The target is a DJ-1/PfpI family protein from Eubacteriales.

Target sequence: MAMFYLFLADGFEETEALAPLDMMRRAKIEVKTVGVTGEVVTGSHGVPVKADLKPEEISYNDIDGVVLPGGMPGTINLIKSDAVAKATTYCFENNKITAAICAAPSVLGNLGILKGKKATCFPGFEKELEGATYTAAPVEVDGNVITGKGAGCAILFGKAIVEKVLSAEAANKVCGDMQCP

Starting minibinder: GVQAEFERIMGLFDEAARLPDPGEKRKLHIHALELLVSFVAKNKVTDDRYDRMLAAHEAVLRS

All structures and binding outcomes described here are computational predictions, and none was measured experimentally.

## Step 1: R26E

R26E, in the binder's second helix, ranked better than the starting design and became the incumbent. The arginine had only grazed the target's F122, and the glutamate made no lasting contact, while binder V37 lost its packing against target F125. The contacts therefore do not explain the gain, though the change in charge may have mattered.

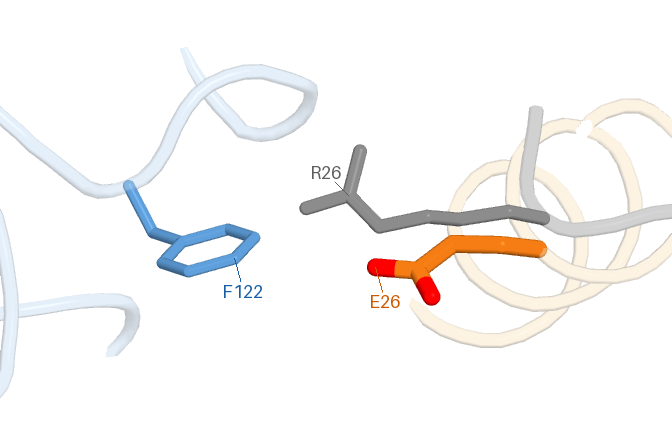
R26E beside target F122, with the old side chain in gray, the new one in orange and target residues in blue. Each close-up shows one of several predicted models, with close polar atoms joined by dashes; the description keeps to bonds found in a majority of the models.

## Step 2: S38A

S38A, further along helix 2, left predicted affinity essentially unchanged and was not kept. Serine and alanine both just brushed the target's E128, suggesting that the hydroxyl contributed little.

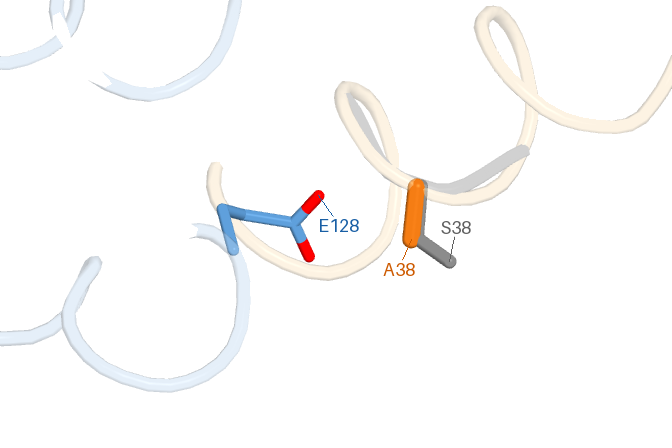
S38A, shown with target E128.

## Step 3: L36R, V37E and L54F

Together, L36R and V37E in helix 2 and L54F in helix 3 were predicted to impair binding severely. In the incumbent, L36 had rested on target I76, V37 on target I76, I79 and E128, and L54 on target P73. The variant could not be placed reliably and was dropped. Burying charges against a largely nonpolar surface is a plausible cause, although no substitution can be blamed individually.

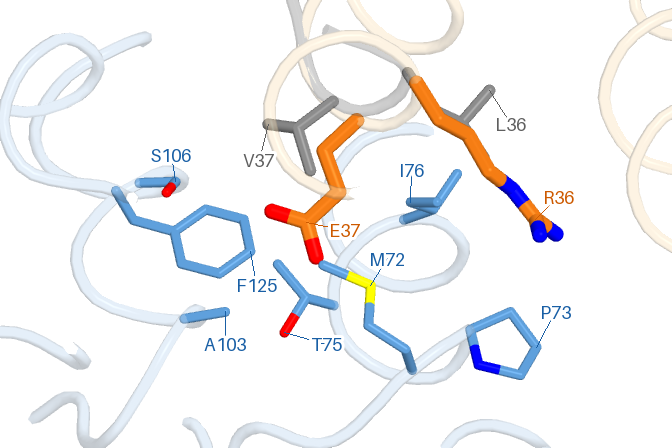
V37E and L36R laid onto the earlier design's pose, among target residues including M72, P73, I76 and F125.

## Step 4: V40P

V40P ranked far worse and was discarded. The valine had lain against the target's I76 and K80, whereas the proline variant had no dependable binding orientation. Proline lacks the amide hydrogen needed for a helical hydrogen bond, so it probably distorted this part of helix 2.

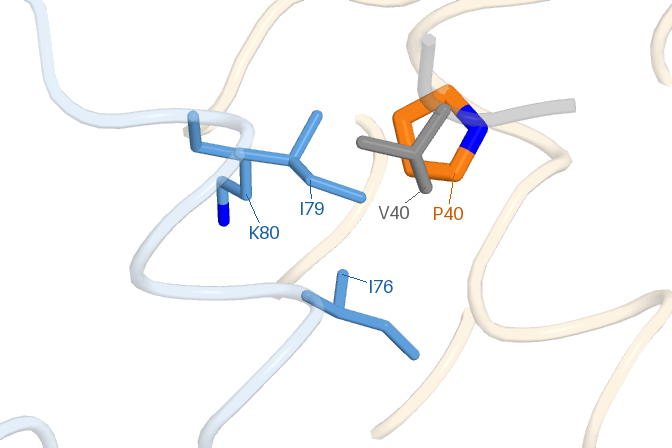
V40P superimposed on the earlier design's pose, with target I76, I79 and K80.

## Step 5: E34D

The helix 2 substitution E34D was predicted to be tolerated, without displacing the incumbent. Like the glutamate, the aspartate touched target F125 and E128, staying close to the latter's negative charge. It added a salt bridge to target K127, while binder L33 reached target F125 and binder S38 hydrogen-bonded to target E128. The new polar pairs may have gained little because water competes for them.

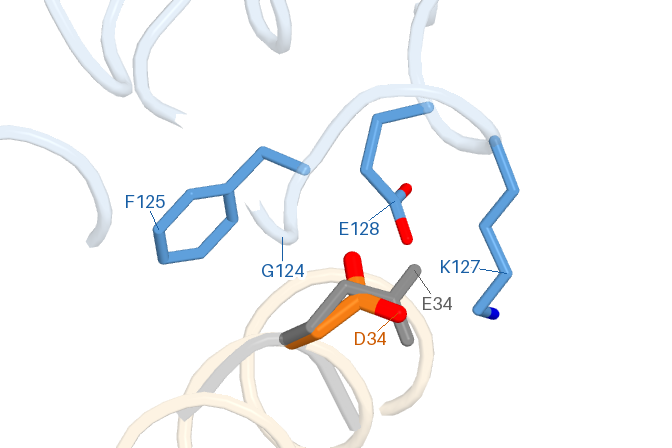
E34D with target G124, F125, K127 and E128.

## Step 6: H57Y

Predicted affinity rose with H57Y in helix 3, and the substitution was carried forward. The histidine had scarcely reached target M72, but the longer tyrosine packed against it and hydrogen-bonded to its backbone, which may account for the gain. Elsewhere, binder I30 picked up target G124, and binder L33 and V37 picked up target F125. Packing was lost between binder V40 and target K80, and between binder Y50 and target I76.

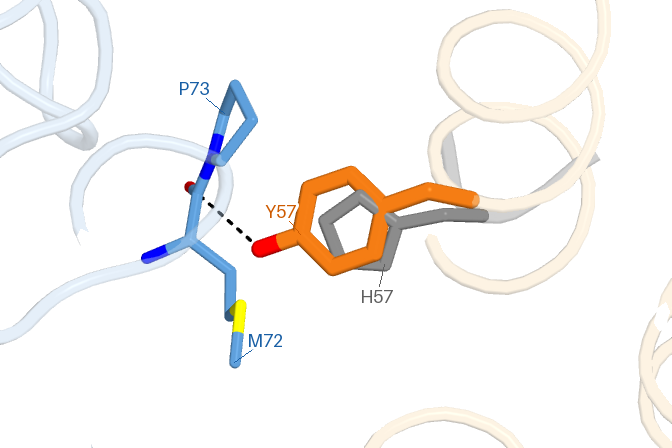
H57Y next to target M72 and P73.

## Step 7: L36F

With L36F in helix 2, the design was predicted to bind much more weakly, so leucine stayed. Both side chains sat against target I76, but the surrounding contacts shifted. Binder V40 traded target I79 for K80, binder Y50 traded packing on target N77 for I76, and binder L33 left target F125. The larger ring may have fitted poorly among its neighbours in this incumbent and nudged the helices out of position.

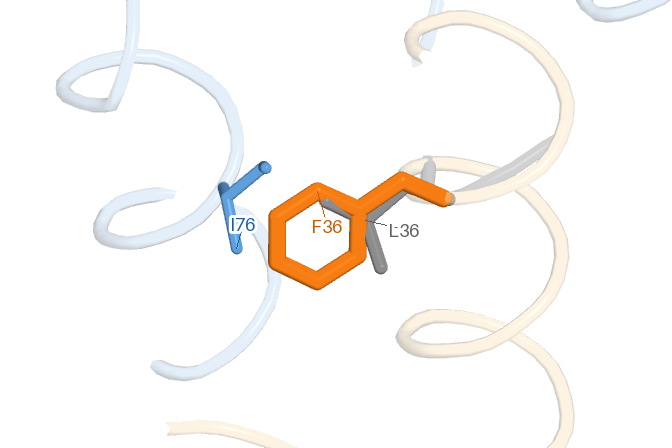
L36F against target I76.

## Step 8: E5Q, D14E and E34R

The combination of E5Q and D14E in helix 1 with E34R in helix 2 ranked worse and was set aside. Neither helix 1 position engaged the target before or after. R34 kept the glutamate's packing and formed a salt bridge with target E128, but also came up against the positive target K127. Binder Y50 lost its hydrogen bond and packing with target N77 while gaining I76, and binder V40 moved from target I79 to K80. Those shifts may have been costly, but this step alone could not assign them to a substitution.

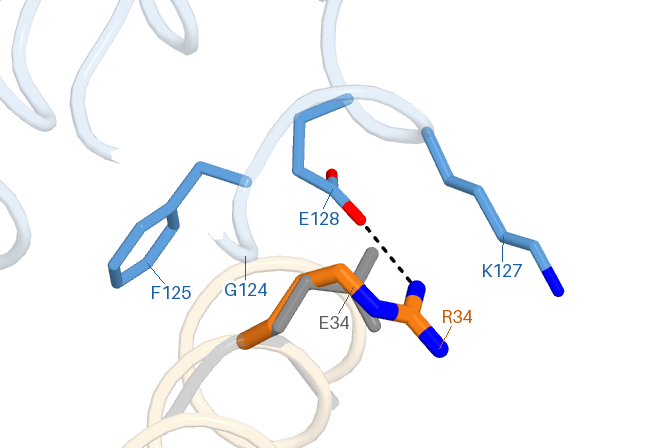
E34R with target G124, F125, K127 and E128.

## Step 9: M53F

M53F, in helix 3, ranked level with the incumbent and was not adopted. The phenylalanine preserved the methionine's contact with target I76 and extended to target P73, and binder Y50 regained target I76. Aromatic rings often sit well against proline, yet here the added packing brought no clear benefit.

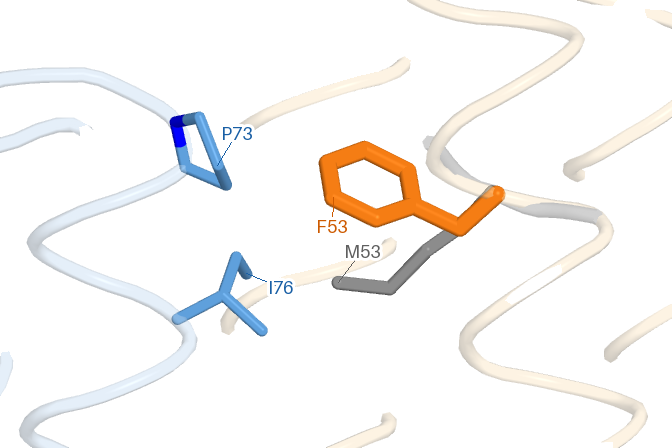
M53F beside target P73 and I76.

## Step 10: E34R

On its own, E34R made no appreciable difference to predicted affinity, and glutamate was retained. The arginine again bridged to target E128 while approaching target K127, apparently exchanging one repulsion for another. This suggests that the loss in step 8 involved the helix 1 substitutions, whether by themselves or together with the arginine.

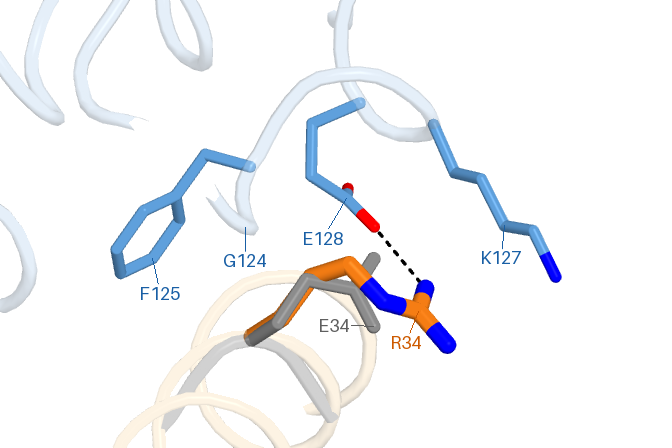
E34R near target F125, K127 and E128.

## Step 11: E26Q

Predicted affinity fell with E26Q in helix 2, so the glutamate stayed. Neither residue held a contact with the target. Since glutamate outranked both the positive arginine and the similarly sized, neutral glutamine, its negative charge probably helped, perhaps through longer-range electrostatics or by stabilizing the start of the helix.

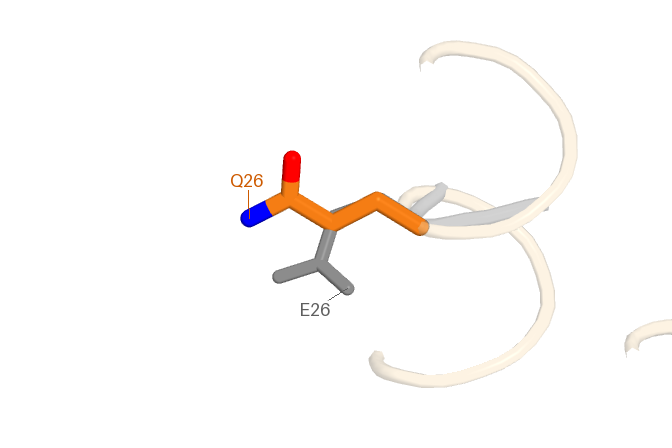
E26Q, with no target residue near enough to be drawn.

## Step 12: Y50N

Y50N in helix 3 was predicted to be damaging and was rejected. The tyrosine had hydrogen-bonded to target N77 and leaned on both N77 and K80, whereas the asparagine offered only a hydrogen bond to K80. Binder V40 gained target K80, and binder V37 lost target F125. A small polar side chain seemingly could not replace the ring's reach and surface.

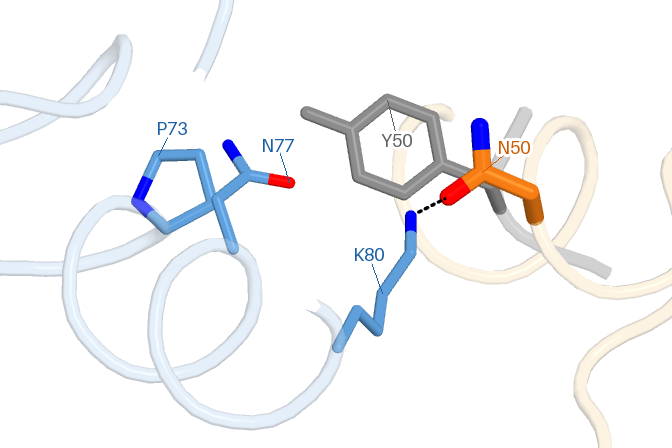
Y50N with target P73, N77 and K80.

## Step 13: G11A

G11A ranked about the same, leaving the incumbent in place. This helix 1 position stayed clear of the target with either residue, although binder V40 gained a contact with target K80. Alanine generally suits a helix better than glycine, but no advantage showed here.

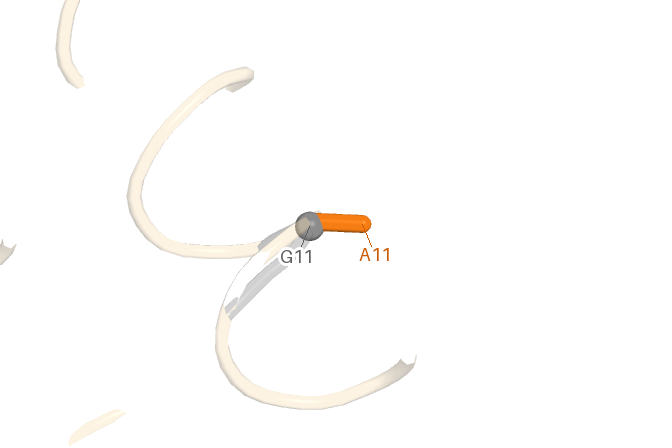
G11A, with no target residue close enough to show.

## Step 14: L36F, M53F and Y57H

Combining L36F and M53F with the reversion Y57H was predicted to improve binding, and this design became the incumbent. F36 kept the leucine's contact with target I76, and F53 covered target P73 as well as I76. Binder Y50 also gained both of those target residues. H57 gave up the tyrosine's hydrogen bond and only skimmed target M72.

The single substitutions would not have foretold this: L36F had been very damaging, M53F neutral, and histidine inferior to tyrosine at 57. The positions appear to be coupled. Perhaps the two phenylalanines fitted well together, or removing the tyrosine gave them room to settle, but no variant separated these possibilities.

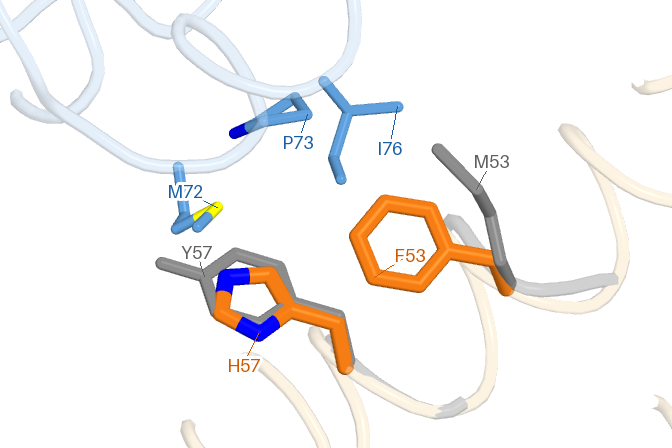
M53F and Y57H with target M72, P73 and I76.

## Step 15: S38A

In the new incumbent, S38A was again predicted to be tolerated and was not retained. Either residue made only glancing contact with target E128, as expected of a position at the rim of the interface.

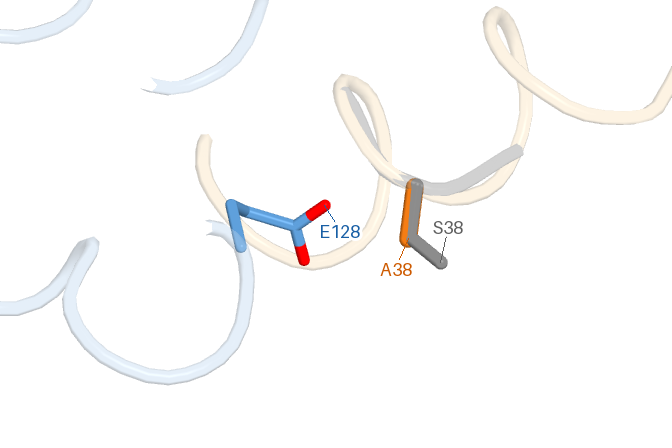
S38A alongside target E128.

## Step 16: G23D

Predicted affinity held steady with G23D, early in helix 2, and the glycine remained. Neither residue had a persistent target contact. Added negative charge was thus not helpful everywhere, which hints that the effect at binder position 26 depended on location.

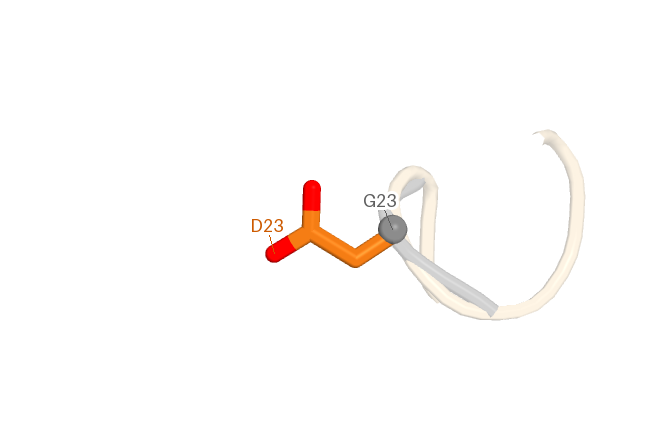
G23D, with no target residue within drawing distance.

## Step 17: E34R

E34R ranked on a par with this incumbent too, and was not taken forward. Packing against target F125 and E128 persisted, and the salt bridge to E128 again came with an approach to the like-charged target K127. With opposite charges side by side, this patch seems to favor neither sign.

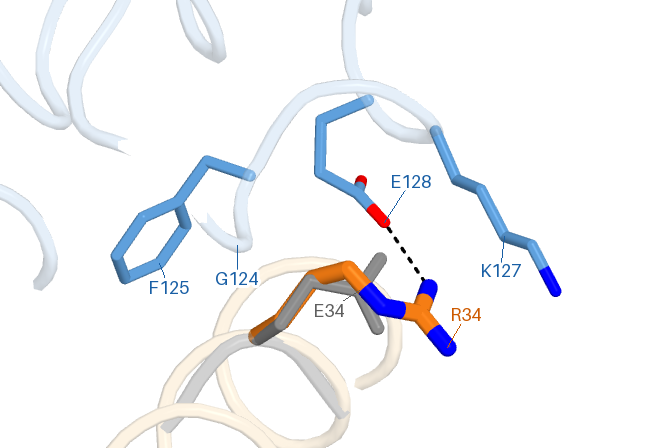
E34R among target G124, F125, K127 and E128.

## Step 18: V45L

V45L, in the loop between helices 2 and 3, ranked neither better nor worse and was not kept. The longer leucine packed against target K80, which the valine had hardly reached. Contact with a flexible lysine at the periphery was probably worth little.

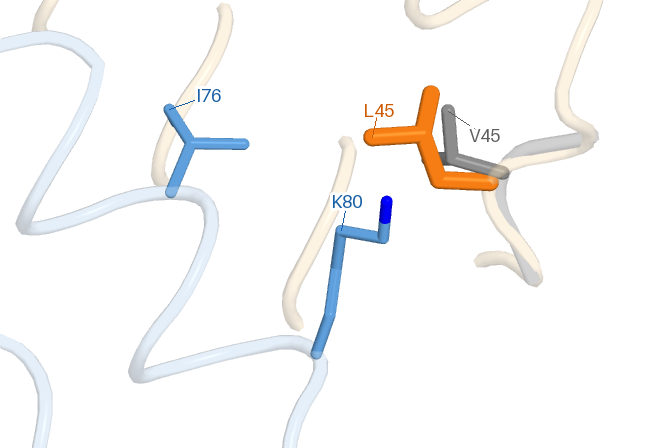
V45L with target I76 and K80.

## The final design and what the target wants

The best design came from step 14. It differed from the start by R26E, L36F and M53F, ranked far better, and had a confidently modelled interface.

Final sequence: GVQAEFERIMGLFDEAARLPDPGEKEKLHIHALELFVSFVAKNKVTDDRYDRFLAAHEAVLRS

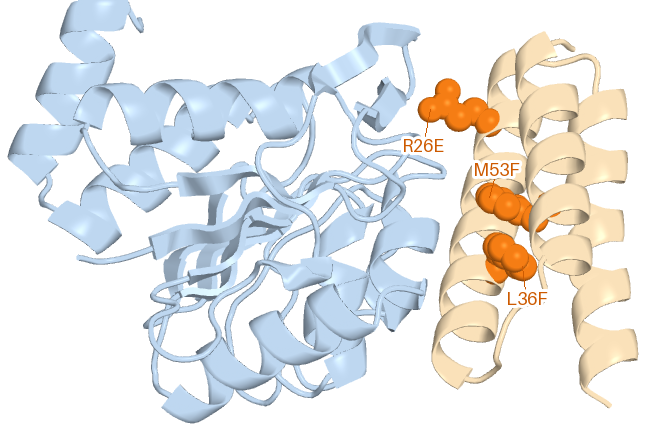
The whole final complex, with the target in pale blue, the binder in pale orange and the side chains that differ from the start as orange spheres.

The predictions favor a mostly hydrophobic face on helices 2 and 3. Along helix 2, aliphatic side chains carried much of the interface: I30 lay on target F122, L33 on target M72 and F125, V37 on target I79, F125 and E128, V40 on target I76 and I79, and A41 on target N110. Of these, I30, L33 and A41 were never varied.

Around target P73 and I76, the predictions favor an aromatic group of binder F36, Y50 and F53, flanked by L54, with the tyrosine also hydrogen-bonding to target N77. Binder positions 36, 53 and 57 are best chosen together, since Y57 helped alongside L36 and M53, whereas F36 was favored only in the company of F53 and H57. Away from direct contact, glutamate was preferred at binder position 26. Position 34 accepted either charge, and the substitutions at 11, 23, 38 and 45 made little difference.

The predictions argue against proline within helix 2, shrinking Y50 to a small polar residue, enlarging position 36 without adjusting its neighbours, and probably charges at 36 and 37. Extra salt bridges at the rim brought no predicted gain in affinity.